The binding site on ribosome maturation factor RimM from Thermodesulfobacteriota posed a problem of mixed chemistry. Its loops interleave acidic residues with tyrosines, prolines and methionines, so a binder had to cover nonpolar surface while accommodating nearby charges. The starting minibinder, 63 residues long, met it with an N-terminal loop and two helices. All structures and binding outcomes here were computed predictions, not measurements.

Target sequence: MKVPVAKILSTHGLKGEVKVSPLVSSFELLFQTKKFYLSPNSSEELVVESVKKGPGFNVLIFKFKDVDYETAKSLVNQKLYLSLEELPEPLEDEFYYHQIEGFCIKDPFGKIWGKVKEVMPMGEYDLLLIKTPEGFEFYVPMVEEYVVEMDFSSRTIIVQNLEGLIEVQKP

Starting binder: MRWRVISLMSRSDDEEFFEAFRAALSRGKNGDLREVLRRLRELAGDNPRARRAVAALEELHRR

Backbone model:
């Protein structure tokens, strides 16, 4: 399965460089990546020659092998993809959001609250969307007030203080 | 602990809505929290998932 990780915004200069915006929260992932796919369903790929930080926020400048200015122009607005199997290992305090989908949500006393349905990135912190066995869905901010621990080996997230969050989110 | 989520998702229409949401929240980090939350409630409108997300943020900042 291939997922979009970046988007080509525009050309940079006249020698085939492009400005790229991450679709992921980590510049380091993109800095370490040696190739990208051009579609989710194709083996067509771009091999990275160089990458550097671009102007302003959230922009990288890539040079791809065998990409001249005219080719770079044709790539504007295209998305760049990675295979899930080829993702770099995350840093010790990082995880990919797809890794925690379906994790069991428990409190420290063993009560099961539901499972992670989605993760909503919000910048400084993210929201977990939890689905209860009854089908109710509610958001939990991923901060120490609510999230105690994540255990990837057991696919479990230990949470606390959820009662107030659920109460304010009930219809 | 400060877990960092690496988001890999392309967006649905709901996700574009939440991008405006996220941008409003980011702009208000150093400002008037009540005004930020008011703007988020306005952006949420009648969207049930967006309304629940606002409620979660309101509850977090109340604590």
């Amino acid at each position: 399965m291939k997922v979009p990780v970046a988007k080509i915004l525009s050309t940079h200069g006249l020698k085939g460089e492009v400005k790229v915006s991450p679709l992921v929260s980590s510049f380091e992932l993109l800095f370490q990546t040696k190739k990208f796919y051009l579609s989710p369903n194709s083996s067509e790929e771009l091999v990275v020659e160089s990458v550097k930080k671009g102007p302003g926020f959230n922009v990288l400048i890539f040079k791809f092998k065998d990409v001249d200015y005219e080719t770079a122009k044709s790539l504007v607005n295209q998305k760049l993809y990675l295979s899930l199997e080829e993702l770099p290992e995350p840093l010790e305090d990082e995880f990919y959001y797809h890794q925690i989908e379906g994790f069991c949500i428990k409190d420290p006393f063993g009560k099961i609250w539901g499972k992670v349905k989605e993760v909503m990135p919000m910048g400084e912190y993210d929201l977990l969307l939890i689905k209860t066995p009854e089908g109710f869905e509610f958001y939990v901010p991923m901060v120490e007030e609510y999230v105690v621990e994540m255990d990837f080996s057991s696919r479990t997230i230990i949470v606390q203080n959820l009662e107030g969050l659920i109460e304010v989110q009930k219809p | 602990m400060r877990w960092r989520v690496i988001s890999l998702m392309s967006r649905s229409d709901d996700e574009e809505f939440f991008e405006a949401f996220r941008a409003a929240l980011s702009r208000g980090k150093n400002g008037d929290l009540r005004e930020v939350l008011r703007r988020l409630r306005e952006l949420a409108g009648d969207n049930p998932r967006a309304r629940r997300a606002v409620a979660a943020l309101e509850e977090l900042h109340r604590r």

Each variant was compared with the parent, the best design up to that point, and replaced it only if predicted to bind better. Residues belong to the binder unless identified as the target's.

## Variant 1: Positions 7, 25 and 26

S7G, L25Y and S26Q were predicted to raise affinity, and this variant became the parent. In the first helix, Y25 retained the leucine's packing against target M122 and added a hydrogen bond to target Y125. Q26 reached the backbone of target M122, where serine had made no steady contact. G7 gave up the loop's contact at that position with target P121. The new hydrogen bonds plausibly helped, although no mutation was tested alone.

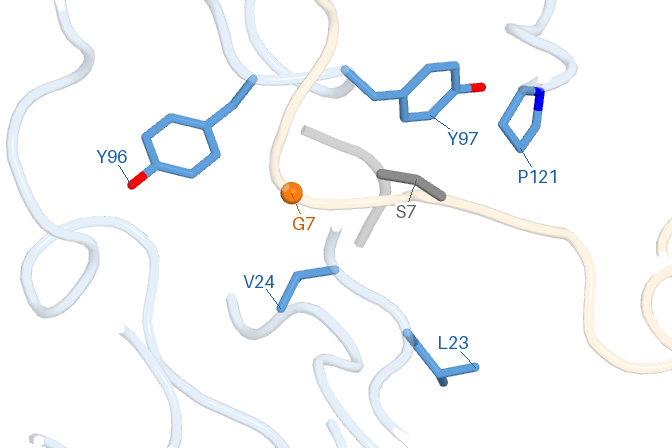
S7G near target V24, Y96, Y97 and P121, with the old side chain in gray, the new in orange and target residues in blue. The close-ups each come from a single predicted structure, whose polar contacts are dashed; only those that persist from model to model count as bonds in the text.

## Variant 2: Positions 10, 11, 17 and 52

With S10P, R11E, F17L and R52K, predicted binding improved, and all four were carried forward. P10 gained contact with target E118, while the charge reversal at 11 exchanged a salt bridge to that glutamate for one to target K79 and a hydrogen bond to target Y81. K52 preserved the arginine's contacts, and position 17 stayed off the interface. The changed contacts pointed to the loop as the likelier source of the gain.

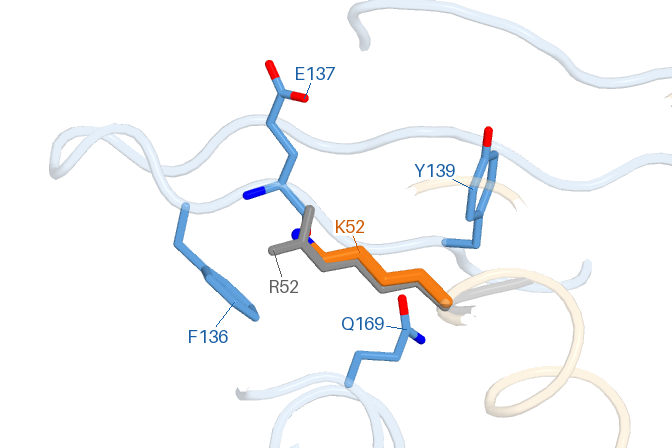
R52K beside target E137, Y139 and Q169.

## Variant 3: Positions 4, 6, 10 and 57

The effect of R4K, I6R, P10K and L57N was to reduce predicted binding. K4 lost the salt bridge to target E94 and a backbone hydrogen bond to target D93. R6 paired with that glutamate instead, but lost the isoleucine's contact with target P90. K10 found target E101, and N57 replaced packing against target Y125 with a hydrogen bond. The new polar contacts apparently failed to repay these losses.

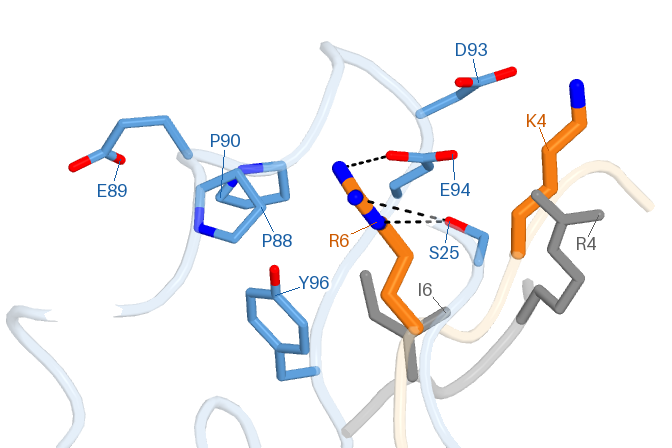
I6R and R4K near target P90, D93, E94 and Y96.

## Variant 4: Positions 6, 8, 25 and 29

I6L, L8P, Y25F and K29R were expected to leave affinity about the same, so the parent stood. L6 covered the isoleucine's site and added target F95, while P8 settled against target V3, P4 and V24. However, F25 lacked the hydroxyl that had bonded to target Y125, and R29 did not maintain the salt bridge to target E124. Gains and losses may have cancelled.

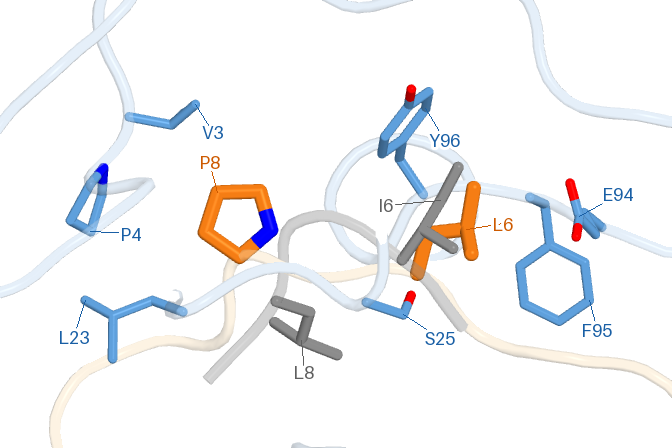
I6L and L8P among target V3, P4, E94, F95 and Y96.

## Variant 5: Positions 6 and 55

With I6T and A55V, modelled binding weakened. Threonine formed a hydrogen bond to target S25 but no longer packed against target P90 and Y96, suggesting that this site suited a larger nonpolar group. In the third helix, V55 added target Q169 to the alanine's contact with target V168, but neighboring A56 lost target P141. Either mutation could have been responsible.

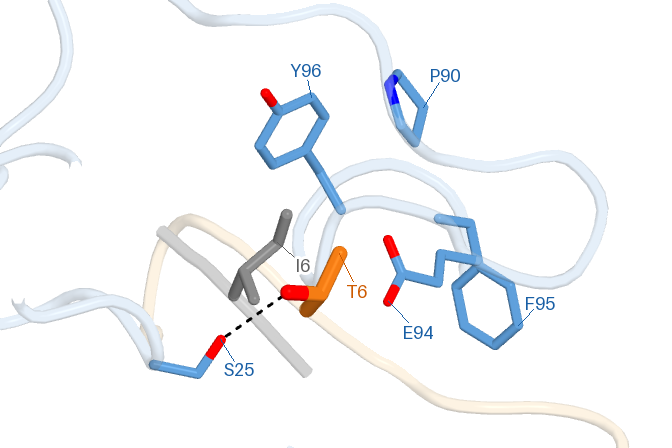
I6T near target S25, P90, E94 and Y96.

## Variant 6: Positions 16, 18 and 49

E16R, F18L and R49H reduced predicted binding. Position 16 had no steady target contact either way, and L18 still rested on target M120. The clearest difference lay in the third helix, where R49 had formed a salt bridge to target E118 and a hydrogen bond to target Y139. Histidine, shorter and mostly uncharged at neutral pH, made neither.

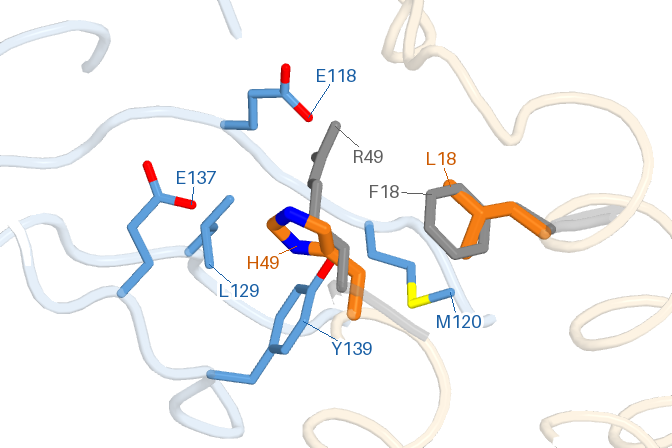
R49H and F18L near target E118, M120 and Y139.

## Variant 7: Positions 22, 49 and 60

R22Q, R49A and L60I were expected to lower affinity. Alanine could not reach target E118, so the salt bridge was lost again. Q22 kept target M122 but lost target P121, and I60, which branches closer to the backbone than leucine, lost target V143 and E145. All three losses may have contributed.

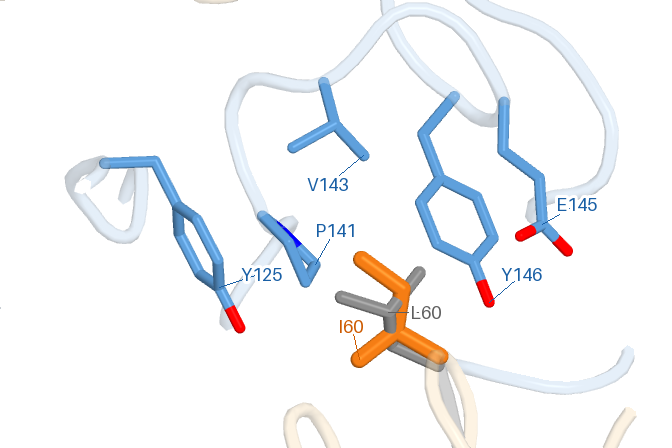
L60I near target Y125, P141, V143, E145 and Y146.

## Variant 8: Positions 21 and 22

With F21I and R22Y, predicted binding held roughly steady, and neither was kept. I21 only grazed target M122, against which phenylalanine had packed. Y22 lay against target P121 and M122 as arginine had, suggesting that an aromatic ring could substitute for the arginine's long side chain.

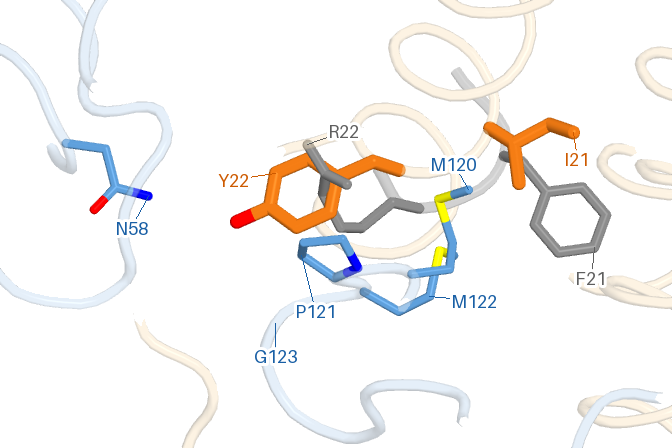
R22Y and F21I beside target P121 and M122.

## Variant 9: Positions 1 and 29

Together, M1R and K29F boosted predicted binding, giving a new parent. R1 kept a backbone hydrogen bond to target E144 and added a salt bridge to target D93. F29 traded its salt bridge to target E124 for packing against that residue and target Y125, while R2 bonded to the glutamate's backbone. Closer engagement of these acidic loops apparently outweighed the loss of the hydrogen bonds from Y25 and Q26.

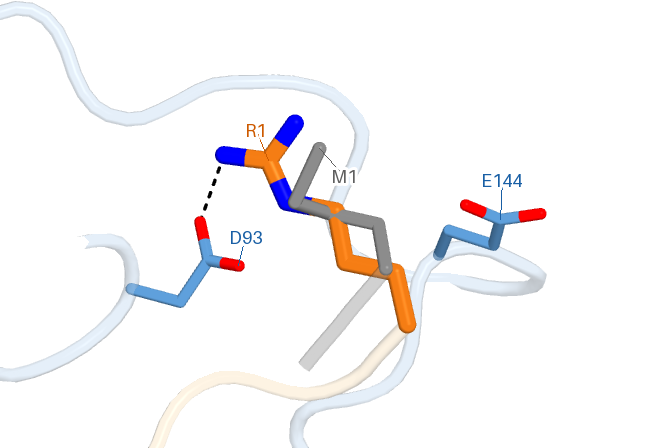
M1R with target D93 and E144.

## Variant 10: Positions 26, 49 and 56

Q26F, R49E and A56S were predicted to lower affinity sharply. No reliable bound structure emerged, so only the parent's contacts offered clues. There, Q26 touched target G123, R49 paired with target E118, and A56 lay against target Y139 and P141. Placing like charges together and a hydroxyl against those rings could both have been costly.

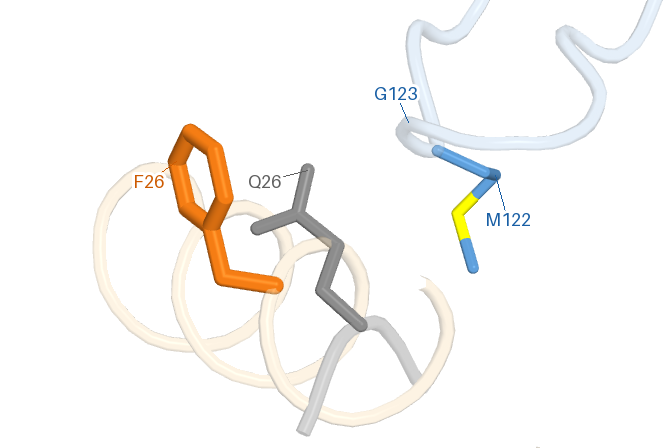
Q26F near target M122 and G123, with the variant laid onto the parent's pose.

## Variant 11: Positions 2 and 10

With R2Y and P10E, modelled binding weakened. Y2 packed against target E124, Y125 and V143, but lost the arginine's salt bridge and hydrogen bond to the glutamate. E10 gained a salt bridge to target K79, where proline had no steady contact. Losing the positive charge at 2, or the proline's restraint on the loop, may explain the decline.

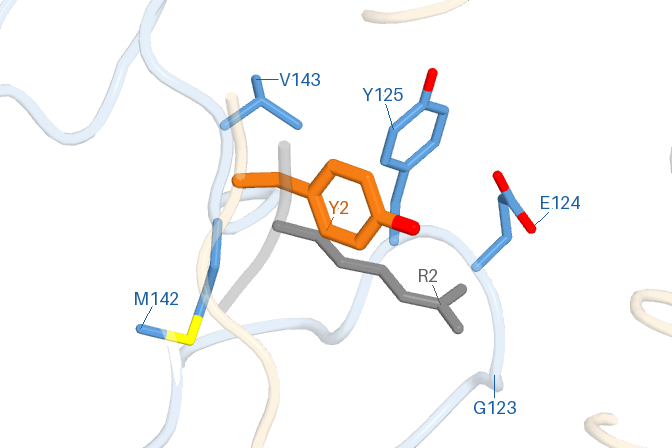
R2Y beside target E124, Y125 and V143.

## Variant 12: Positions 8 and 49

L8V and R49K left predicted binding essentially unchanged, and the parent was retained. V8 packed against target P4, which leucine had only brushed. K49 preserved the salt bridge to target E118 and lay against target Y139. Set beside the histidine, alanine and glutamate variants, this suggested that position 49 needed a long, positively charged side chain.

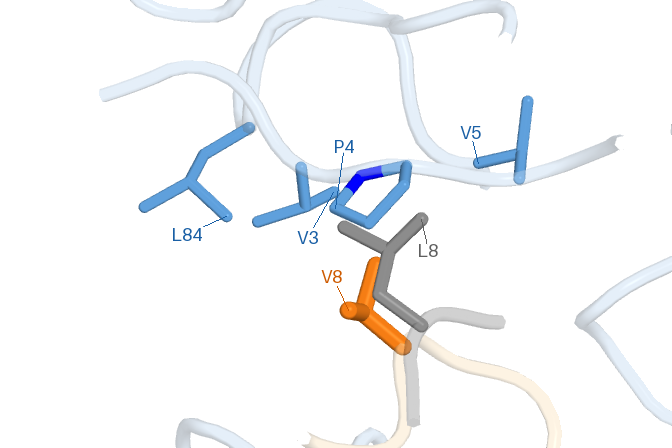
L8V near target V3 and P4.

## Variant 13: Positions 1 and 56

R1H and A56N were expected to lower affinity greatly. H1 lost the salt bridge to target D93, and nearby W3 lost its backbone hydrogen bond and packing with target M142. N56 still touched target Y139 and P141 and even bonded to the tyrosine's backbone. The contacts did not fully explain so large a drop, though a larger, polar residue may have fitted the alanine's site poorly.

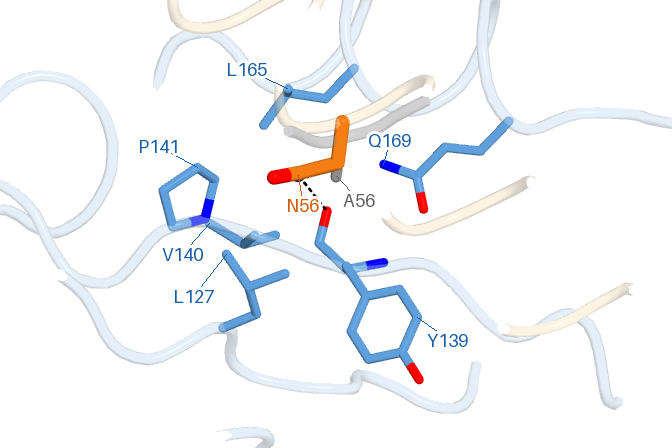
A56N beside target Y139 and P141.

## Variant 14: Positions 8, 21, 25 and 29

With L8V, F21M, Y25L and F29K, predicted binding stayed about level, so none was adopted. V8 remained peripheral, and M21 and L25 both kept contact with target M122. K29 lost the phenylalanine's packing, but L25 and L57 picked up target Y125, perhaps compensating.

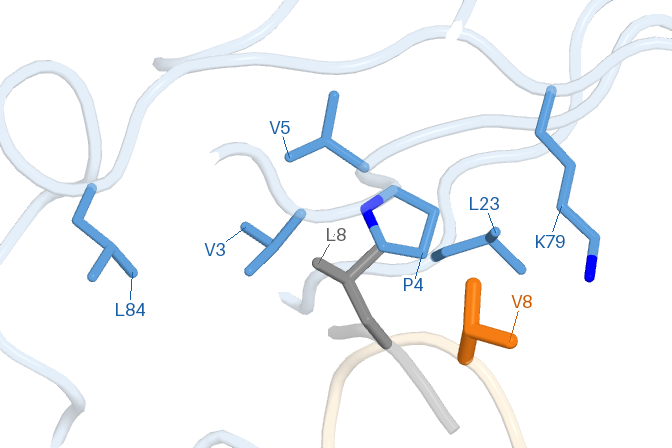
L8V near target P4 and L23.

## Variant 15: Positions 6 and 49

I6F and R49E caused a large fall in predicted binding. E49 could not pair with target E118 and presumably repelled it. The bulkier F6 exchanged target P90 for target V24 and S26, while the binder's V5 lost its contacts with target P121 and D126. Both variants containing R49E fared very poorly, implicating the charge reversal without isolating it.

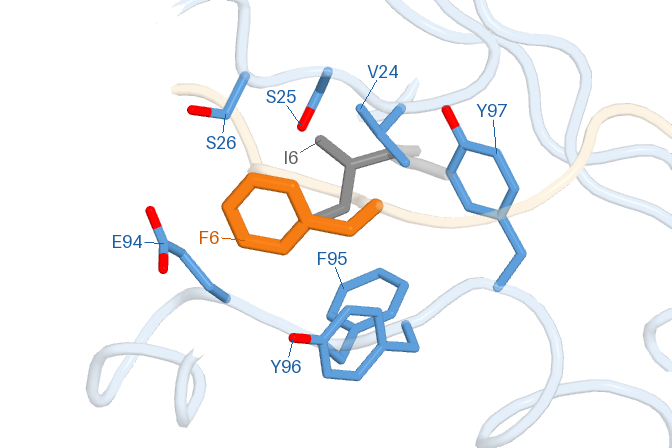
I6F among target V24, S26, E94 and Y96.

## Variant 16: Positions 8 and 21

L8P and F21L were predicted to raise affinity, and both were kept. P8 packed against target P4, which leucine had scarcely reached. L21 drew away from target M122, while R22 gained a hydrogen bond to the backbone of target P121 and Y25 packed against target Y125. Proline may have stiffened the loop, but it had also appeared in the neutral variant 4, so the gain could not be assigned to it alone.

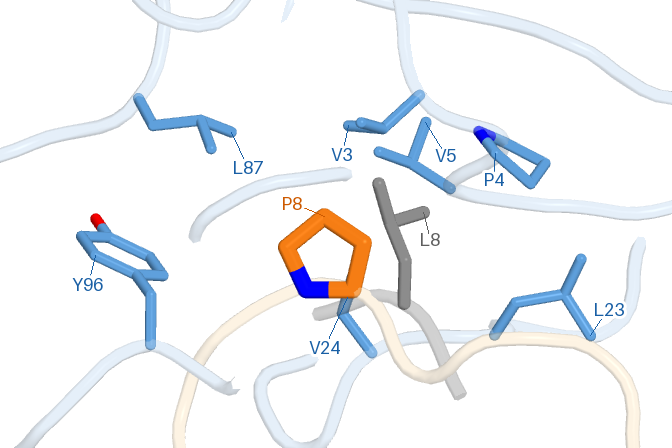
L8P near target V3, P4 and V24.

## The resulting design

The best design overall was variant 16, which accumulated the mutations of variants 1, 2, 9 and 16. It had a confidently modelled interface and was predicted to bind far better than the starting binder.

Final binder: RRWRVIGPMPESDDEELFEALRAAYQRGFNGDLREVLRRLRELAGDNPRARKAVAALEELHRR

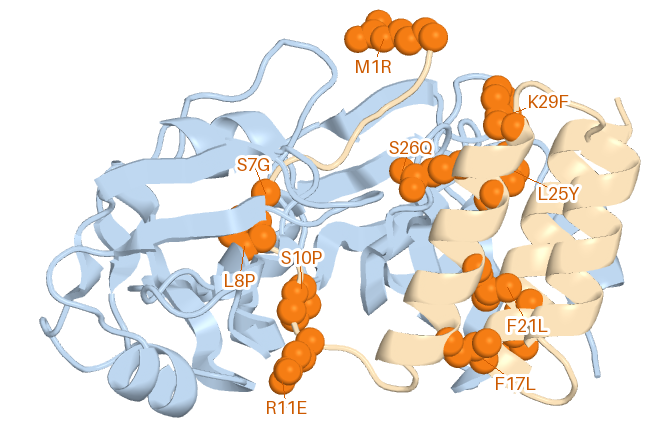
The final complex, with the target in pale blue, the binder in pale orange and side chains that differ from the start as orange spheres.

The predictions favored an N-terminal loop held by backbone hydrogen bonds to target D93, F95, M142 and E144, with arginines at 1 and 2 near the acidic loops. Nonpolar W3 and V5, never varied, packed around target F95, and isoleucine or leucine suited position 6 against target P90 and Y96.

The first helix covered target M120 through Y125 using F18, R22, Y25 and F29, and tolerated several substitutions at 21, 22, 25 and 29. In the third helix, the predictions favored arginine or lysine at 49 facing target E118, alanine at 56 against target Y139 and P141, and leucine at 60 beside target Y125.

Since mutations always came in groups, the warnings were inferences. The predictions argued against removing the positive charge at 49, and especially against reversing it. They also disfavored polar residues at 56, polar or aromatic residues at 6, and giving up close nonpolar packing at those positions merely to gain a polar contact.